Target, a Nudix hydrolase domain-containing protein: MTMLYKKKVHAYITREKEGVMQLLVFKHRDIREAGIQVPGGTVYEGETLEAAILREVQEESGLRHFCIERFLSDYIIYMKEKKEYQKRHFFHISLLTDVKDTWEHIVSAGEEDKGLVFCYEWIDINKCPELAGKQGEFLHLLEDVYVK

Starting design, a 93-residue minibinder: GLSDEEYKERFSKEAEELVKKAIDEQFEAFSKATDEGKKRAALANAANLSTYLLEVGKDNSELSAEVFKAFFDALDSGDYEKGISKIKEIVKQ

Folding the sequences together gives this model.
């Protein structure tokens, strides 16, 4: 073991609507300082990245009809407030069926997030604001596939 | 927010057929995969869609649980071929 870090996964969930590629994001209903985020969370001990991303997307958004398109990339970041290194793994996720333009979801599990309300919306990926916590680091990898 | 039952009501026979087709496409994607990451993704997708089809479409949570077990066993062992074959067998029932 050469470096101690917490493993995290994050999902870039996309759809195409009226010729525009959109990214699914959420805001906390009750914690305005949390910023705009994408679904994700901690990989449990013994859990693979693929198992974790499937679980996190379902728990945090309620979505069931999706596919992992591919692993995008990862980075390691030092979290000063937690005094820990995190390795964050990003996946591109696609949907099989249409979903609502907005919804609220009560997170069903997770040590930090259980009971929180996440408010989901879609944004034009070419007009995406800065995501919280450097969660937007690999959005440019989607543009290679969906550049208009 | 919408309940699970309201999400179920958004499905049609056409949506179920799309999910079945997508499952077959993941089986094919697995066979064509050139690296382990693509194999794991195809396996994960096949498992996720199959559990959805079985649980929601066919109301068979027991077979859905068997798909989950096959998936996790495959990831744990690294034997993805065995995992995909088991999922195919379960979905065929």
């Amino acid at each position: 073991m050469t470096m101690l870090y917490k493993k995290k996964v994050h999902a870039y969930i996309t759809r195409e609507k009226e010729g525009v590629m959109q990214l699914l994001v959420f805001k906390h209903r009750d914690i305005r300082e949390a910023g705009i985020q994408v679904p994700g969370g901690t990989v449990y001990e013994g859990e693979t990245l693929e198992a974790a991303i499937l679980r996190e997307v379902q728990e945090e958004s309620g979505l069931r009809h999706f596919c992992i398109e591919r692993f995008l990339s990862d980075y390691i970041i030092y979290m000063k407030e937690k005094k820990e290194y995190q390795k964050r793994h990003f996946f591109h996720i696609s949907l099989l069926t249409d979903v609502k333009d907005t919804w609220e979801h009560i997170v069903s599990a997770g040590e930090e997030d259980k009971g929180l309300v996440f408010c989901y919306e879609w944004i034009d990926i070419n007009k995406c604001p800065e995501l919280a916590g450097k969660q937007g680091e690999f959005l440019h990898l989607l543009e290679d596939v969906y550049v208009k | 927010g919408l309940s699970d039952e309201e999400y179920k009501e958004r499905f049609s026979k056409e949506a179920e057929e799309l999910v079945k087709k997508a499952i077959d496409e993941q089986f094919e994607a697995f066979s064509k995969a050139t690296d382990e990451g693509k194999k794991r993704a195809a396996l994960a997708n096949a498992a996720n869609l199959s559990t959805y089809l079985l649980e929601v479409g066919k109301d068979n949570s027991e077979l859905s649980a068997e798909v989950f077990k096959a998936f996790f066993d495959a990831l744990d062992s690294g034997d993805y071929e065995k995992g995909i074959s088991k999922i195919k067998e379960i979905v065929k029932q």

The site on the target spans a helix carrying Glu50, Ala51 and Leu54, a loop through Arg64 and His65, the strand from Phe66 to Ile68, and another loop from Leu96 to Lys100. The binder lays helix 3 across it, with helices 2 and 4 on the flanks. All structures and binding outcomes here are computed, not measured.

## Round 1: F71Y

The mutation is F71Y, and the predicted hold on the target is much tighter. On binder helix 4, Phe71 rests against the target's Ala51 and Leu54, whereas tyrosine keeps only Ala51. Its hydroxyl may suit a partly exposed position, but the contacts don't explain the gain. F71Y is carried forward.

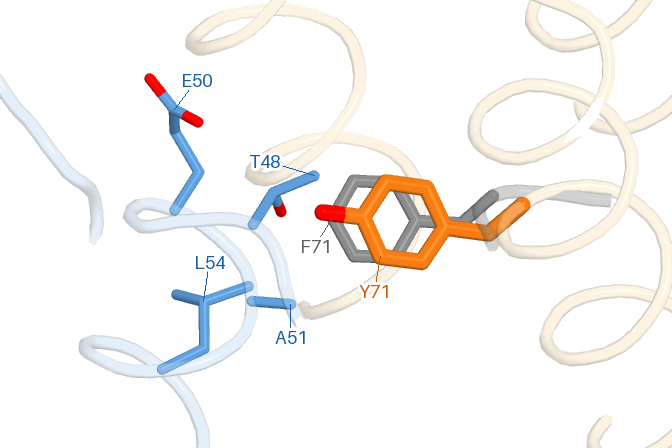
F71Y, with the old side chain gray, the new one orange, and target residues Thr48, Glu50, Ala51 and Leu54 blue. Dashes in these pictures mark polar contacts in a single prediction; a bond that most other predictions lack is treated as absent in the text.

## Round 2: R10K+A22N

The R10K+A22N variant is expected to lose affinity, and is dropped. Position 10, on binder helix 1, has no lasting target contact with either residue, while position 22, on helix 2, meets target Leu96 both times. A polar amide may suit that leucine less than a methyl does, though neither mutation is tested alone.

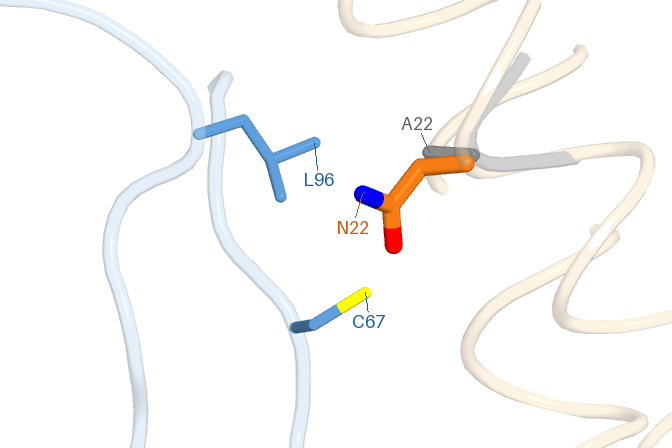
A22N beside target Cys67 and Leu96.

## Round 3: R40I

With R40I, predicted binding suffers badly. Arg40, on binder helix 3, lies against target Glu50 and forms a salt bridge with it. The variant has no reliable placement on the target, plausibly because isoleucine cannot pair with that charge.

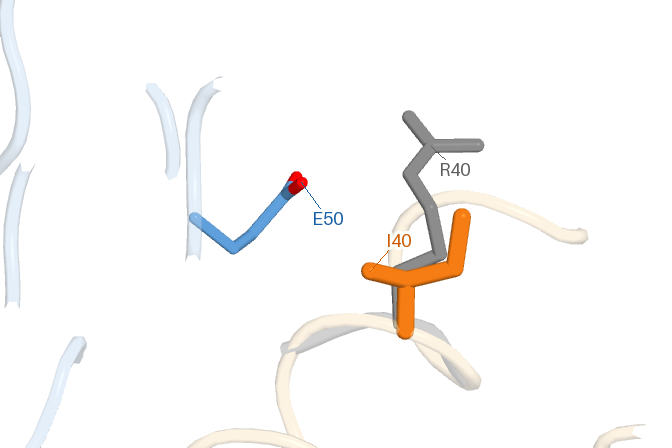
R40I laid onto the earlier design's pose, beside target Glu50.

## Round 4: N45I

Variant N45I is modelled as a severely compromised binder. On binder helix 3, Asn45 touches target Cys67 and Ile68 and hydrogen-bonds to the Ile68 backbone. An isoleucine side chain cannot make that bond, which may be why no convincing complex emerges.

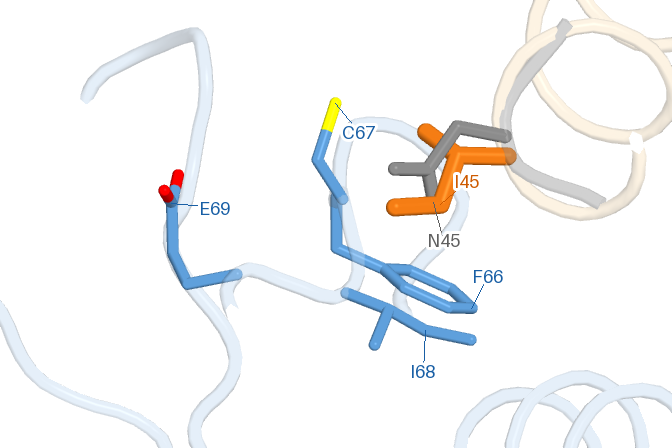
N45I superposed on the earlier design's pose, with target residues Phe66 to Glu69.

## Round 5: R40H

With R40H, the binder is predicted to hold the target far less firmly, and its docking becomes uncertain. Histidine is shorter than arginine and mostly neutral, so it probably cannot replace the salt bridge to target Glu50.

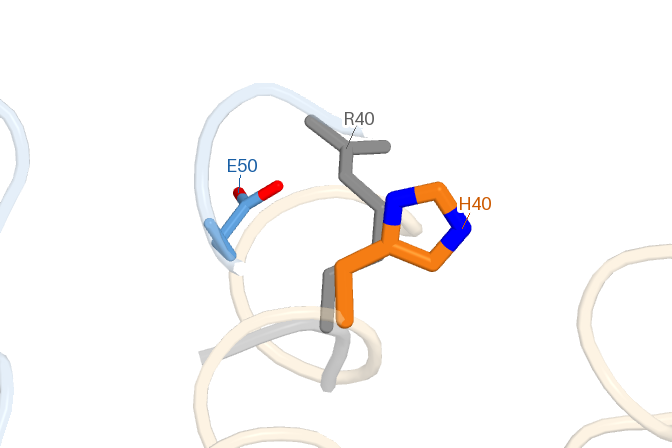
R40H next to target Glu50.

## Round 6: N48V+Y71L

The binder with N48V+Y71L is expected to bind much less avidly than the running best. Its helix 3 Asn48 had touched target Leu54 and hydrogen-bonded to the Phe66 backbone, while its Tyr71 covered target Ala51. Valine removes the amide and leucine the ring, but the variant cannot be placed reliably, and either loss could be responsible.

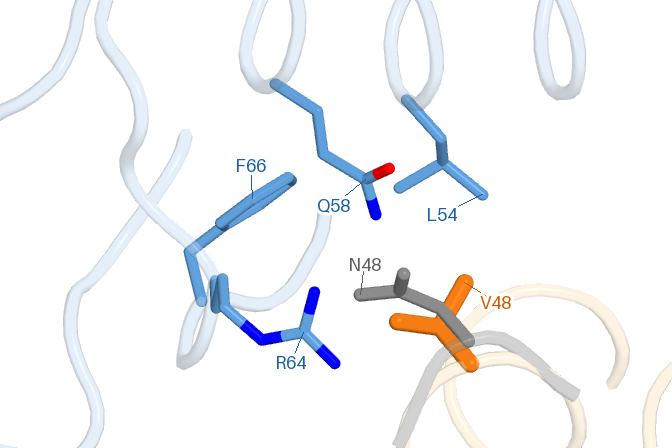
N48V among target Leu54, Gln58, Arg64 and Phe66.

## Round 7: L18K+T51A

The change is L18K+T51A, and the modelled hold is tighter. On binder helix 2, Leu18 grazes target Leu96 and Thr97, and lysine grazes only Leu96. On helix 3, Thr51 brushes target Arg64, while alanine makes no steady contact.

The gains appear elsewhere: binder Ala44 now meets target Leu54, and binder Asn48 hydrogen-bonds to the backbone of target Arg64. Helix 3 may be seating better, though the credit cannot be assigned to either mutation. Both are carried forward.

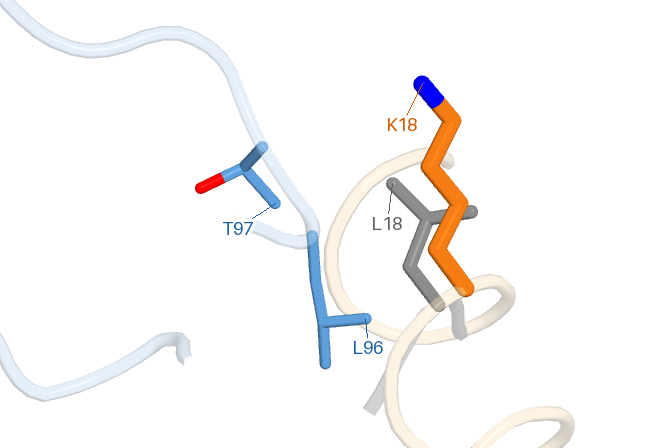
L18K near target Leu96 and Thr97.

## Round 8: Y52Q

The Y52Q variant is predicted to roughly keep the affinity of the running best. Tyr52, on binder helix 3, lies against target Arg64 and His65 and hydrogen-bonds to the histidine. Glutamine stays against Arg64 and bonds to its backbone instead.

Binder Tyr7, Phe11 and Val19 gain contacts with this loop, while the previous round's two gains disappear, as does the salt bridge from binder Glu55 to target Arg64. These shifts seem to cancel, and Tyr52 stays.

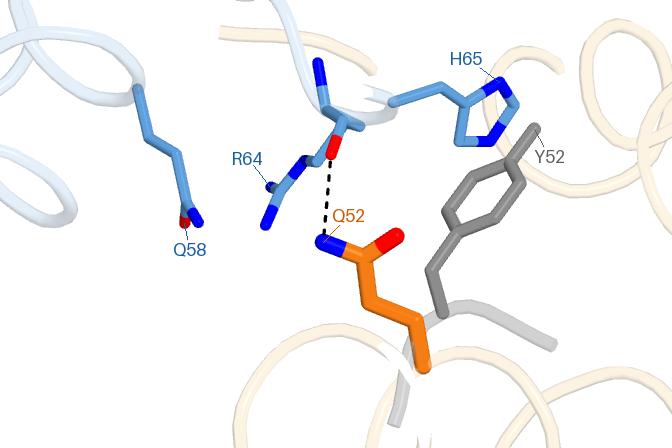
Y52Q with target Gln58, Arg64 and His65.

## Round 9: L49P

Computed binding suffers heavily with L49P. Binder Leu49 sits against target Cys67 and Leu96, and the proline variant finds no dependable binding mode. Proline lacks a backbone NH and probably distorts helix 3 in the middle of the interface.

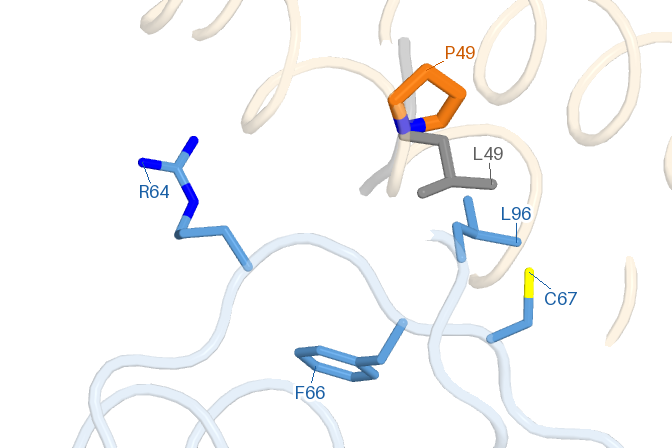
L49P laid onto the earlier design's pose, with target Arg64, Phe66, Cys67 and Leu96.

## Round 10: A15D

Variant A15D behaves in the prediction as an improved binder. On binder helix 2, Ala15 scarcely reaches target Thr97, whereas aspartate settles against it, and a larger, polar group may suit that threonine.

The binder's N-terminus also engages, with Gly1 making backbone hydrogen bonds to target Lys100 and Glu104, and Leu2 meeting target Gly62. The benefit may therefore be partly indirect, and it comes despite losing the salt bridge from binder Glu55 to target Arg64. A15D is carried forward.

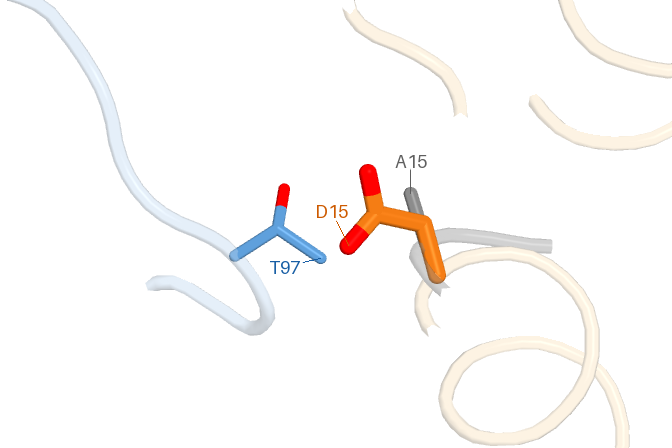
A15D beside target Thr97.

## Round 11: A44Q

With A44Q, the modelled binder holds the target much less firmly. The methyl of Ala44, on binder helix 3, fits against target Leu54. Glutamine gives no trustworthy pose, suggesting too little room for a long side chain.

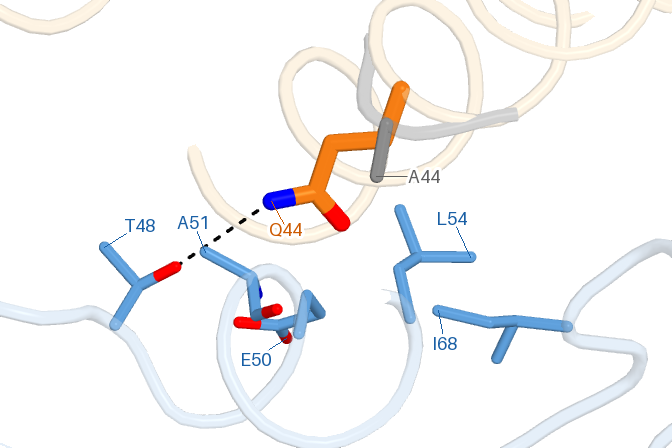
A44Q among target Thr48, Glu50, Ala51, Leu54 and Ile68.

## Round 12: A44L+N48Q

The binder with A44L+N48Q is predicted to bind far less avidly than the running best. Its Leu44 meets target Glu50 and Ile68 in place of Leu54. Its Gln48 keeps the hydrogen bonds to the backbone of target Arg64 and Phe66, but no longer nestles against Leu54 and Phe66.

Binder Tyr7 and Tyr52 gain contacts around target Thr97, while the binder's N-terminus loses some of its own. Extra bulk may push helix 3 off target Leu54, though the two mutations cannot be separated.

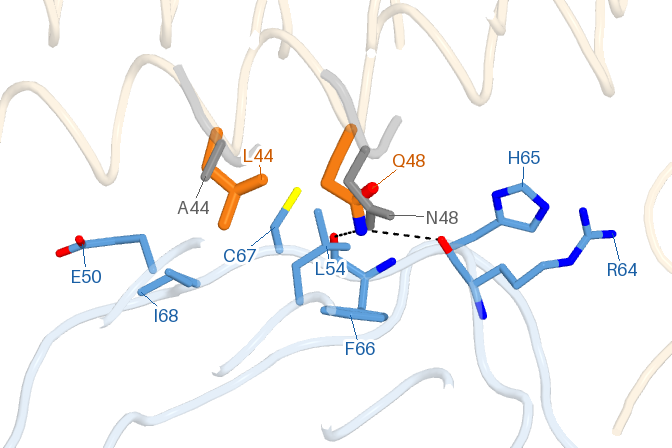
A44L+N48Q with target Glu50, Leu54 and residues Arg64 to Ile68.

## Round 13: G1M+L49A

The change is G1M+L49A, and the predicted hold is neither appreciably tighter nor looser. At the binder's N-terminus, Met1 keeps the backbone bond to target Lys100 but loses the one to Glu104. Binder Ala49 only skims target Leu96, where leucine made full contact, and binder Ala22 leaves it too.

New contacts from binder Glu6, Tyr7 and Tyr52 to target Lys100, Gly62 and Thr97, respectively, may compensate. Tolerance of alanine here suggests that proline's trouble was mainly its backbone. Neither mutation is kept.

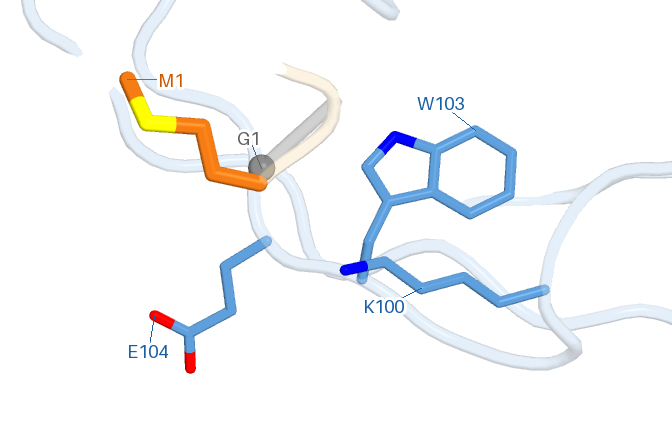
G1M near target Lys100, Trp103 and Glu104.

## Round 14: R40I

The R40I variant, now made on the current running best, is expected to lose affinity. Binder Arg40 touches target Thr48 and pairs with Glu50. Isoleucine still reaches Glu50 but makes no salt bridge, and binder Ala44 comes off target Leu54. The penalty is smaller than in round 3, perhaps because contacts gained since then steady the complex.

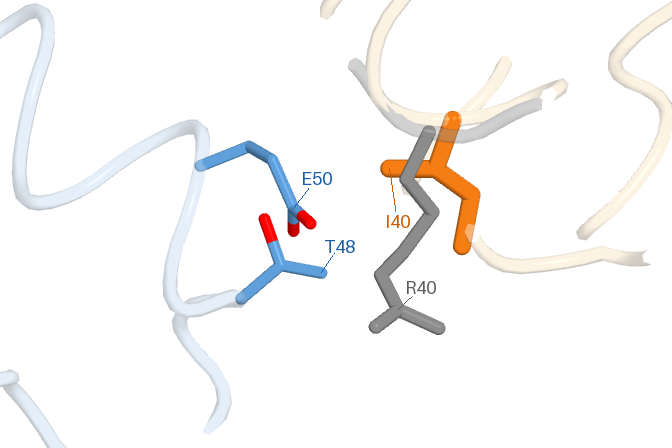
R40I beside target Thr48 and Glu50.

## Round 15: N45V

With N45V, modelled binding suffers severely. Binder Asn45 had lain against target Cys67 and Ile68, and the variant has no well-defined pose. Like isoleucine, valine cannot bond to the Ile68 backbone and is β-branched, which helices tolerate poorly. Either property could explain both results.

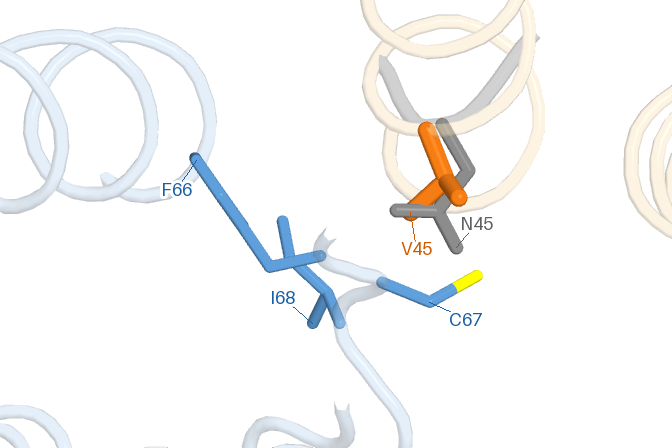
N45V superposed on the earlier design's pose, with target Phe66, Cys67 and Ile68.

## Round 16: G1M

Variant G1M is computed to be about equivalent to the running best. The backbone bond to target Lys100 survives, and the one to Glu104 goes at no evident cost. This binder position seems to work through its main chain, and Gly1 stays.

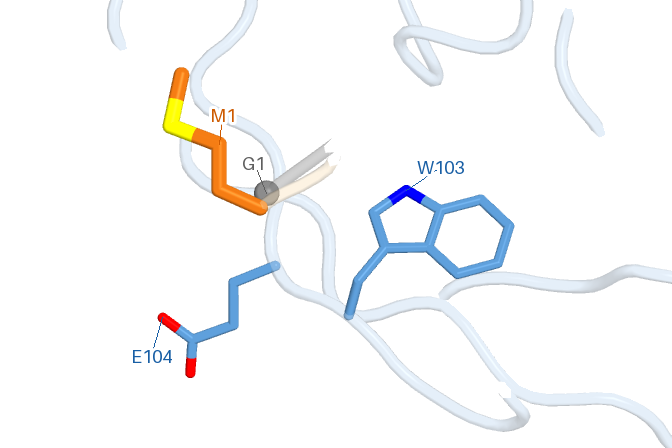
G1M beside target Trp103 and Glu104.

## What the target wants

The overall best carries A15D+L18K+T51A+F71Y. It has a confidently modelled interface and is predicted to bind far better than the start.

Its sequence: GLSDEEYKERFSKEDEEKVKKAIDEQFEAFSKATDEGKKRAALANAANLSAYLLEVGKDNSELSAEVFKAYFDALDSGDYEKGISKIKEIVKQ

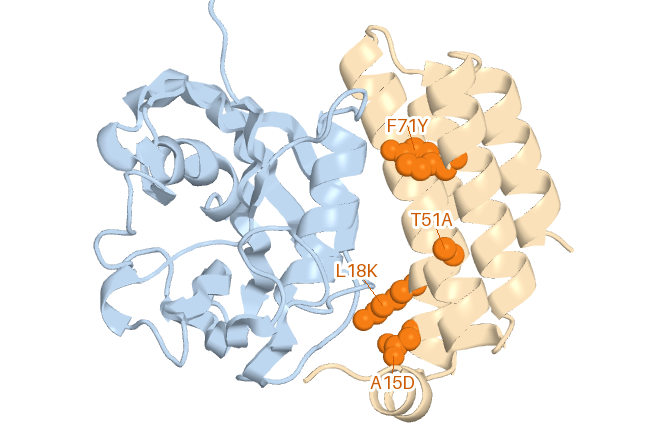
The whole final complex, with the target pale blue, the binder pale orange and side chains that differ from the start as orange spheres.

The predictions favor an interface carried by binder helix 3. They call for arginine at 40 to pair with target Glu50, a small alanine at 44 against target Leu54, and asparagines at 45 and 48, whose short amides bond to the target backbone at Ile68, Phe66 and Arg64.

Around that core, they favor tyrosine at binder position 71 over target Ala51, aspartate at 15 against target Thr97, and binder Lys18 and Ala51 as a pair. Binder positions 1, 49 and 52 are more forgiving, accepting methionine, alanine and glutamine, respectively, in the variants tried.

They argue against removing the charge at 40, adding bulk at 44, putting branched hydrophobic residues at 45, or placing proline at 49. Replacing binder Asn48 or Ala22 also looks risky, though that evidence comes only from paired mutations.